The target is an AAA family ATPase, or possibly one domain of it, with this sequence: MIIEEVSPGQKALYELATNANGEPELTISVNDQSITVNLAEKEQDVEVLVDISLGEGGTLIEGIGKWYVATIIIPPRTYHMVDTGQVNENGEPIMVPEADHVNPDNIKLCLWGLPEATVPTEGGSL

The starting design is a minibinder of 79 residues: SAREEIAELEQFIPVLEFKLPLYKKKGAPPQTIKNGKEKIEETKEYIKKYKAMPESEIDLEHLKELKKENKKLIKKVEQ

Folding the sequences together gives this model.
């Protein structure tokens, strides 16, 4: 995963993990709050930006809020071709596309500067 | 408070500067990108102006309006 600290100030904490289905999950944490994003579920055939923000009352949310925390950039889904083992009416192999697994190394995480009052003090130093 | 509104508005600037090139590359309308760049520069000028004056002289309603305009711009760029 590629980390970019775009603005000055303290940043949110992050953790990349693999869930029970073998899918990469990214957890963003601010103080006692966290939000987990399943990167395989977010992936599309186009580049996807997932914003994490502080909303009203300082709640960590996905989307546009009052203060940006992080932006996750997921590259377009890629495919490889798989031979079905069958042939068409012309005797040609029937090939089908299969999605590649999400490669966490290609995920970019942009971390924005937190408000001064939000700086982690304990528990948030993972 | 006017200082909080300035800080929030100032935080949006690097986000917009990061997103505009990406959405231009993705085919966003050229006028939408031009409007976005103009709004960023306008917003920077007002942030500089308001940071240089006493809080009692800052036009809080204008700051709130600038913040609304920047959020609307982000939504339009992402369409």
């Amino acid at each position: 995963m590629i980390i970019e600290e775009v603005s000055p100030g303290q940043k949110a904490l992050y953790e990349l993990a693999t869930n029970a289905n073998g899918e990469p999950e990214l957890t963003i944490s601010v103080n006692d709050q966290s939000i987990t994003v399943n990167l395989a579920e977010k992936e599309q055939d186009v580049e996807v930006l997932v914003d994490i923000s502080l909303g009203e009352g300082g709640t960590l949310i996905e989307g546009i809020g009052k203060w940006y925390v992080a932006t996750i950039i997921i590259p377009p889904r890629t495919y490889h071709m798989v031979d079905t083992g069958q042939v068409n009416e012309n005797g040609e192999p029937i090939m089908v596309p299969e999605a590649d697994h999400v490669n966490p190394d290609n995920i970019k995480l942009c971390l924005w500067g937190l408000p001064e009052a939000t700086v982690p003090t304990e528990g948030g130093s993972l | 408070s006017a200082r909080e509104e300035i800080a929030e508005l100032e935080q949006f600037i690097p986000v917009l500067e990061f997103k505009l090139p990406l959405y231009k590359k993705k085919g966003a309308p050229p006028q939408t990108i031009k409007n976005g760049k103009e709004k960023i520069e306008e917003t920077k000028e007002y942030i500089k102006k308001y940071k240089a004056m006493p809080e009692s002289e800052i036009d809080l309603e204008h700051l709130k309006e600038l913040k609304k305009e920047n959020k609307k711009l982000i939504k339009k760029v992402e369409q």

The binder's first helix lies across the target's strands, meeting Lys66, Trp67, Tyr68 and Trp112, and reaching past Asp51 and Leu49 to Glu47 in a loop. Its third helix sits by the target's Ile64. All structures and changes in binding here come from computation, not from measurement. Each step makes substitutions in the parent, meaning the best design so far.

What happens when Q11E puts a negative charge on the first helix?

Prediction: Binding is greatly reduced. The binder's Gln11 rests against the target's Trp67 and Tyr68 and hydrogen-bonds to the Tyr68 backbone, whereas glutamate keeps only the Trp67 contact. A likely reason is that an amide can donate a hydrogen bond and a carboxylate cannot.

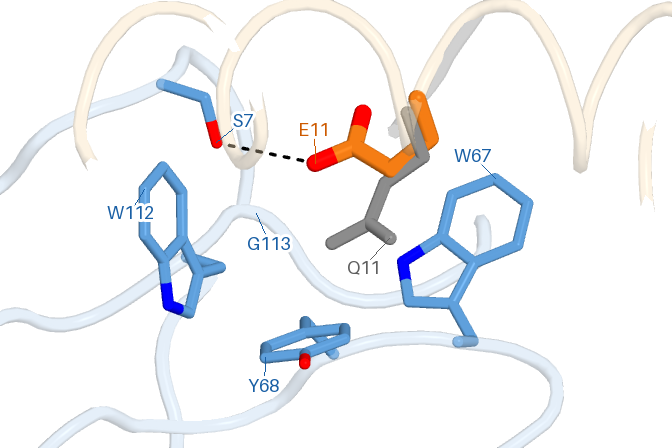
Q11E near the target's Trp67, Tyr68 and Trp112, with the old side chain gray, the new one orange and target residues blue. Here and below, any dashes link polar atoms that lie close in one sampled model; the text follows the consensus of the predictions, so the two can differ.

How do two aromatic rings fare on the same helix, with A7Y and Q11W?

Prediction: Binding is greatly reduced. The parent's Ala7 and Gln11 both touch the target's Trp67, but the variant cannot be placed reliably. Crowding is plausible, though either substitution could be responsible.

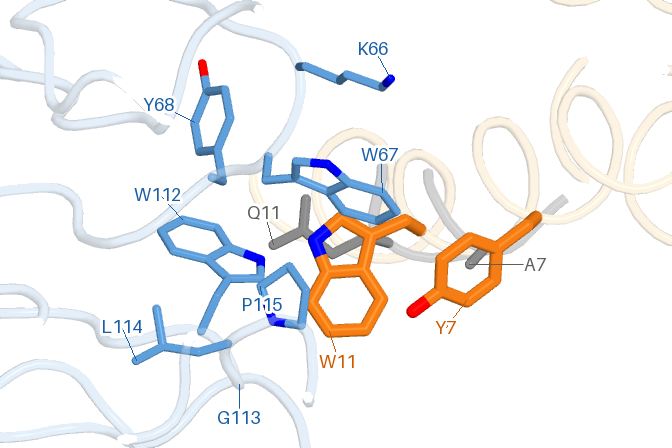
A7Y and Q11W near the target's Lys66, Trp67, Tyr68 and Trp112.

What does V15F do, a turn further along?

Prediction: There is a large reduction in binding. The binder's Val15 nestles against the target's Tyr68 and Trp112, and with phenylalanine no trustworthy arrangement emerges. The ring probably needs more room than these aromatics leave.

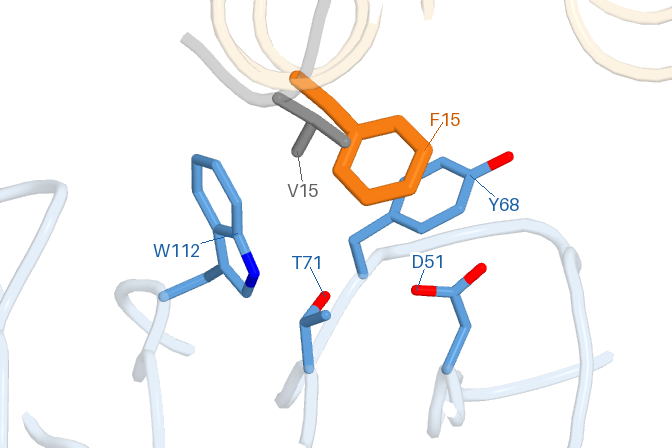
V15F beside the target's Tyr68 and Trp112.

And if V15F is paired with E8A?

Prediction: Binding is again greatly reduced, and the binder's placement is uncertain. Alanine removes most of the binder's Glu8, which lies along the target's Lys66 and Trp67. Since V15F does this much alone, little can be learned about E8A.

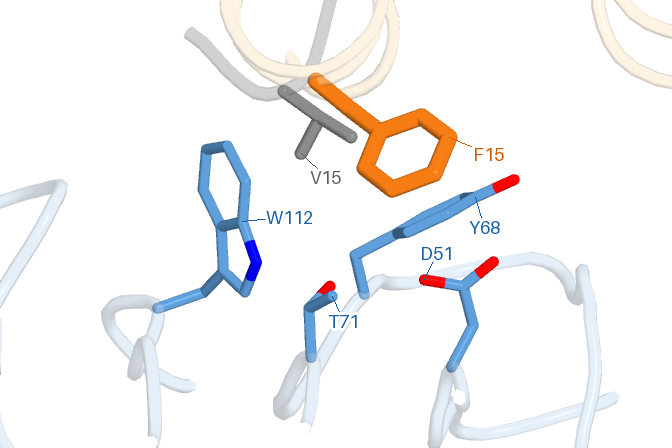
V15F with the target's Asp51, Tyr68, Thr71 and Trp112.

What comes of changing the first and third helices together, with P14Y and E78Q?

Prediction: Binding is sharply reduced. Gln78 replaces a negative charge near the target's Asp51 with a hydrogen bond to it, and Tyr14 reaches the target's Ser7 and Pro8, where proline had little contact. However, the binder's Tyr23 loses the target's Leu49, and its Lys26 loses a hydrogen bond to the target's Glu47 backbone. The helix may have shifted, but neither substitution can be singled out.

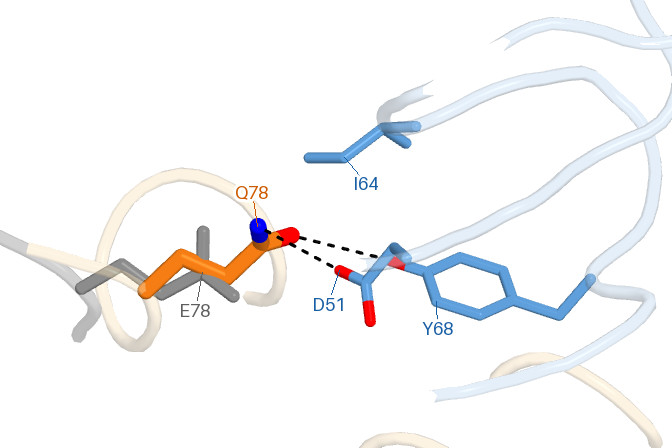
E78Q with the target's Asp51, Ile64 and Tyr68.

How does K19R, one positive residue for another on the first helix, compare?

Prediction: Binding is reduced. Arginine keeps the lysine's salt bridge to the target's Asp51 and also touches its Leu49. Yet the binder's Tyr23 loses Leu49 and its Lys26 loses the Glu47 backbone bond, suggesting that the larger group displaces its neighbours.

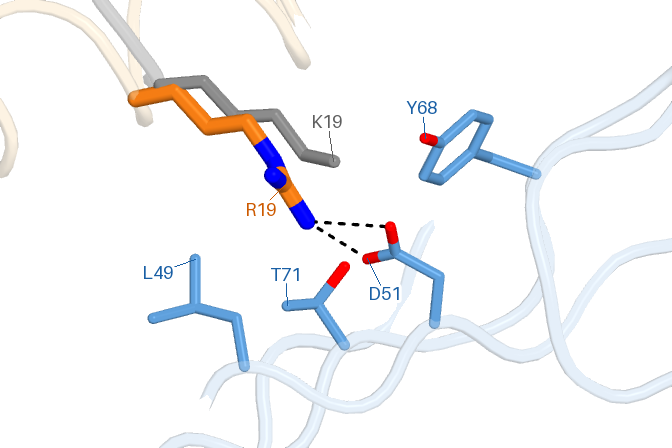
K19R beside the target's Leu49 and Asp51.

What about V15I, which adds a single carbon?

Prediction: Binding is greatly reduced. Isoleucine still meets the target's Tyr68 and Trp112, but the binder's Phe12 parts from the target's Lys66, and the same Tyr23 and Lys26 contacts vanish. A new hydrogen bond from the binder's Glu78 to Tyr68 does not compensate. Taken with V15F, this suggests a snug space where extra bulk disturbs the whole helix.

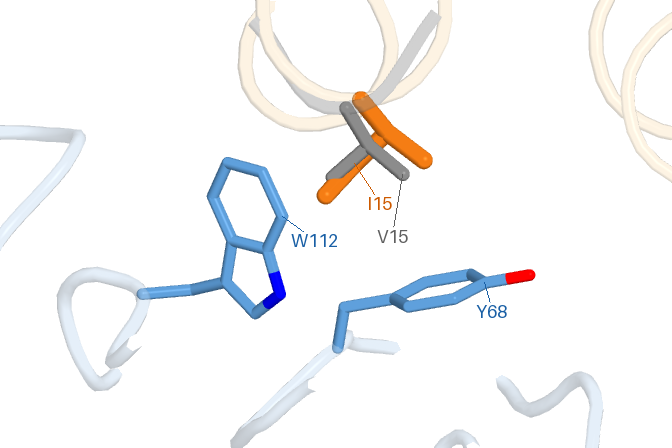
V15I against the target's Tyr68 and Trp112.

Does A7K, early in the first helix, make a difference?

Prediction: Binding is essentially unchanged. Lysine touches the target's Trp67 as alanine does, perhaps with its charged tip in solvent. The parent keeps Ala7.

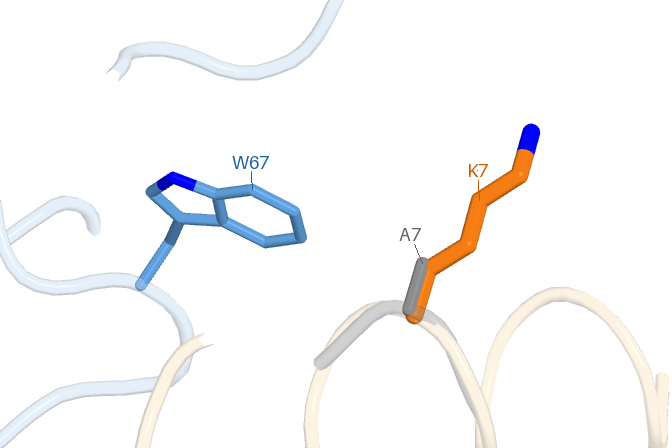
A7K next to the target's Trp67.

What follows from L22I, which moves a side-chain branch late in the first helix?

Prediction: Binding is improved. Leu22 only grazes the target's Leu49, while isoleucine sits firmly against it, although the binder's Ile74 loses the target's Ile64. Branching closer to the backbone seems to put hydrophobic surface where Leu49 can use it. The design with L22I becomes the parent.

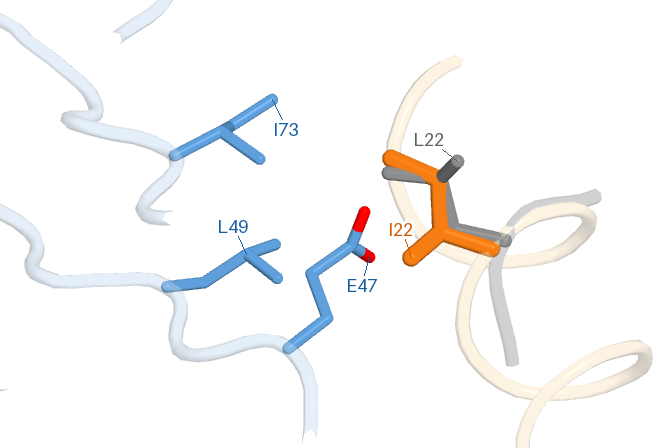
L22I with the target's Glu47, Leu49 and Ile73.

How does this parent respond to F18H on the first helix and K75E on the third?

Prediction: Binding is reduced. The binder's Phe18 covers the target's Ile73, Cys110 and Trp112, and the smaller, more polar histidine gives up Ile73. Glu75 retains little of the lysine's contact with the target's Ile64. Either loss of hydrophobic contact could matter.

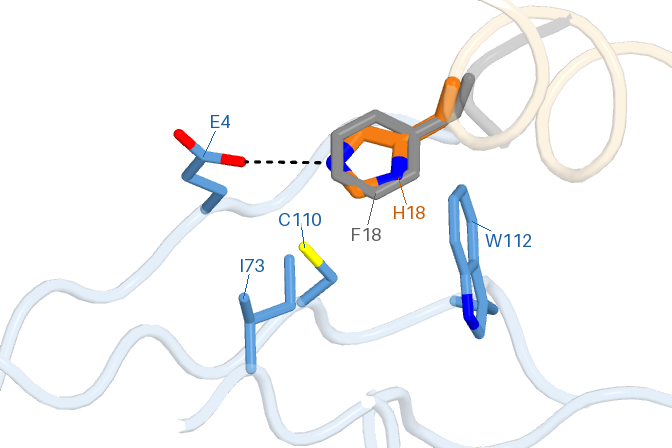
F18H among the target's Glu4, Ile73, Cys110 and Trp112.

What if two prolines are replaced, by P14S in the first helix and P29D in a loop?

Prediction: Binding stays about the same. Like proline, Ser14 only brushes the target's Trp112, and binder position 29 has no lasting target contact in either form. The binder's Phe18 trades the target's Ile73 for Thr71. Neither substitution is kept.

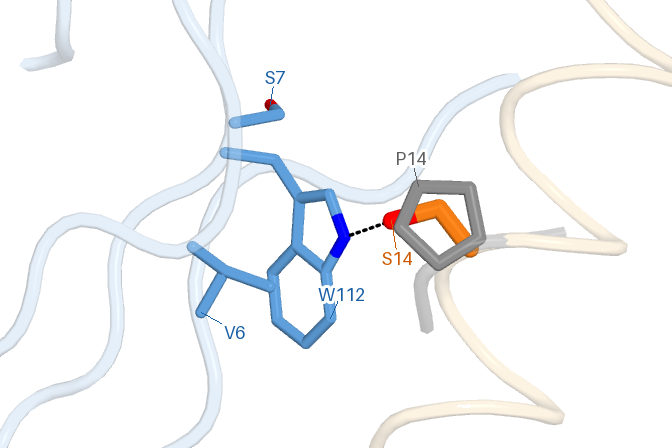
P14S near the target's Val6, Ser7 and Trp112.

What is the effect of removing two charges from the first helix, with E8L and K19N?

Prediction: Binding is greatly reduced, with no dependable model of the complex. In the parent, Glu8 lies beside the target's Lys66 and Lys19 pairs with its Asp51. Losing these complementary charges is a reasonable explanation, but their shares cannot be separated.

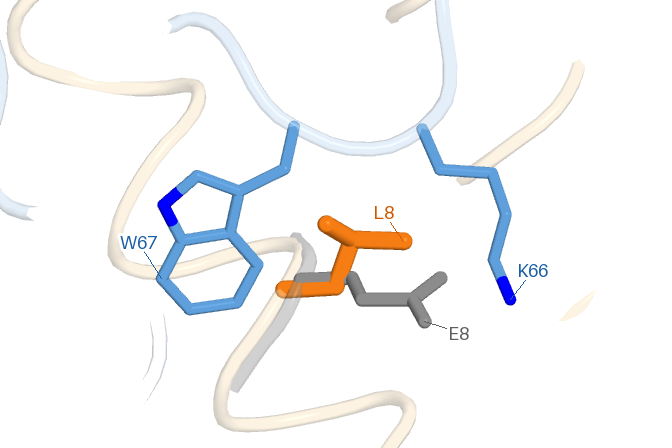
E8L by the target's Lys66 and Trp67, with the variant laid onto the earlier design's pose.

How do K75Y and E78K play out on the third helix?

Prediction: The reduction in binding is large. Tyr75 still touches the target's Ile64, but Lys78 forms no salt bridge with its Asp51, or any stable target contact. The binder's Phe12, Tyr23 and Lys71 lose the target's Lys66, Leu49 and Ile64, respectively. Gains elsewhere do not offset this, and which substitution is responsible is unclear.

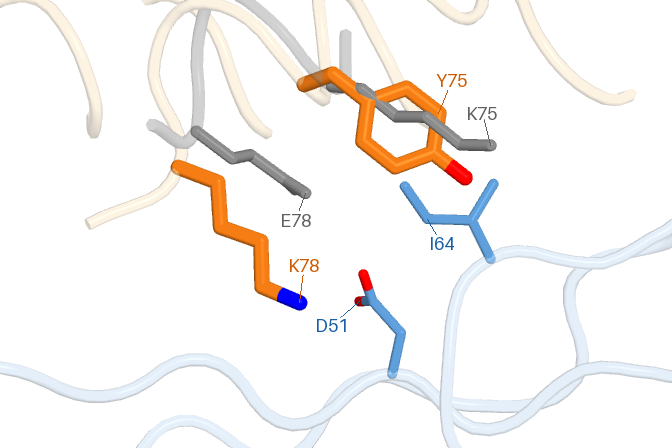
K75Y and E78K with the target's Asp51 and Ile64.

What does a charge reversal on the first helix, E8K, do by itself?

Prediction: Binding is reduced. Lysine keeps the glutamate's contact with the target's Trp67 but brings a positive charge close to its Lys66. Repulsion is the likely cost.

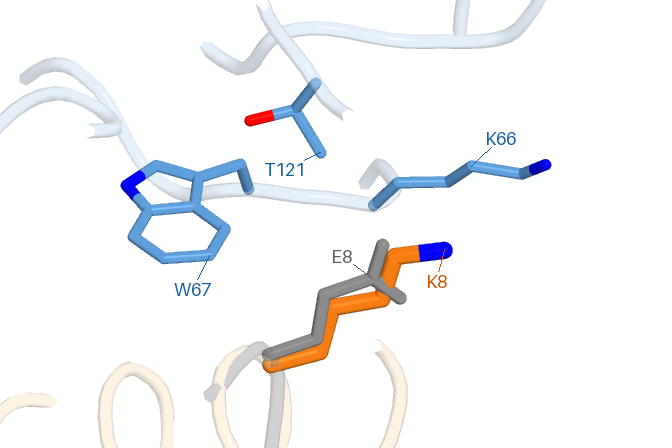
E8K beside the target's Lys66 and Trp67.

What happens when Q11N is combined with P14S?

Prediction: Binding is improved. The shorter Asn11 preserves the glutamine's contacts with the target's Trp67 and Tyr68, including the backbone hydrogen bond. Ser14 now hydrogen-bonds to the target's Trp112, and the binder's Lys26 gains a salt bridge to the target's Glu47. P14S made no such bond alongside P29D, so the shorter amide may let the helix settle differently, but Q11N is not tested alone. Both substitutions pass into the new parent.

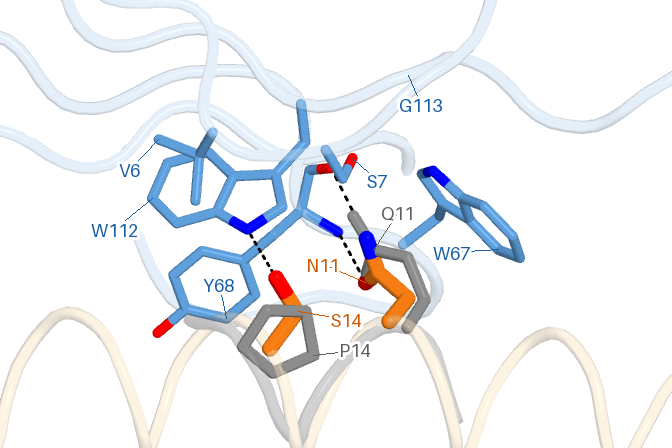
Q11N and P14S with the target's Trp67, Tyr68 and Trp112.

Does K24E, a charge reversal late in the first helix, matter?

Prediction: Binding is effectively unchanged. Neither lysine nor glutamate here makes lasting contact with the target, which probably explains the indifference. The parent keeps Lys24.

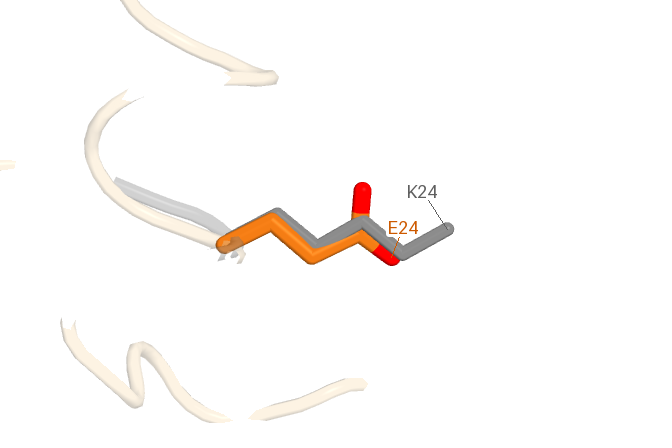
K24E, with no target residue close enough to be drawn.

The best design overall carries Q11N, P14S and L22I. Its predicted binding is greatly improved over the start, and its interface is modelled with confidence. Its sequence is: SAREEIAELENFISVLEFKLPIYKKKGAPPQTIKNGKEKIEETKEYIKKYKAMPESEIDLEHLKELKKENKKLIKKVEQ

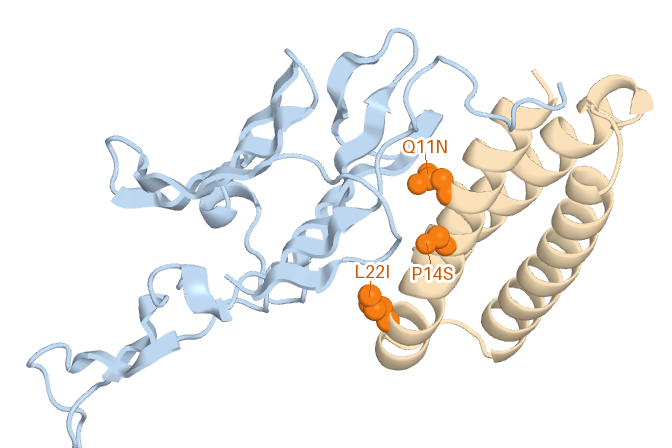
The final complex, with the target pale blue, the binder pale orange and the side chains that differ from the start as orange spheres.

For this target, the predictions favor a closely fitted first helix. At its centre, binder position 11 needs a neutral amide that can bond to the target's Tyr68 backbone, and position 15 a side chain as compact as valine against Tyr68 and Trp112. The best modelled arrangement pairs Asn11 with Ser14, whose hydroxyl reaches the target's Trp112. Further along, the binder's Phe18 covers the target's Cys110 and Trp112, while its Ile22 and Tyr23 give Leu49 hydrophobic partners.

Around this core, the predictions favor opposite charges: the binder's Glu8, Lys19 and Lys26 face the target's Lys66, Asp51 and Glu47, respectively. The third helix adds contact with the target's Ile64 through Lys71, Ile74 and Lys75.

They argue against extra bulk at binder position 15, glutamate at 11, lysine at 8 and arginine at 19. The binder's Glu78 remains near the target's like-charged Asp51, but both paired changes that replace it greatly reduce predicted binding. A promising local contact is worth judging by whether the rest of the helix keeps its hold.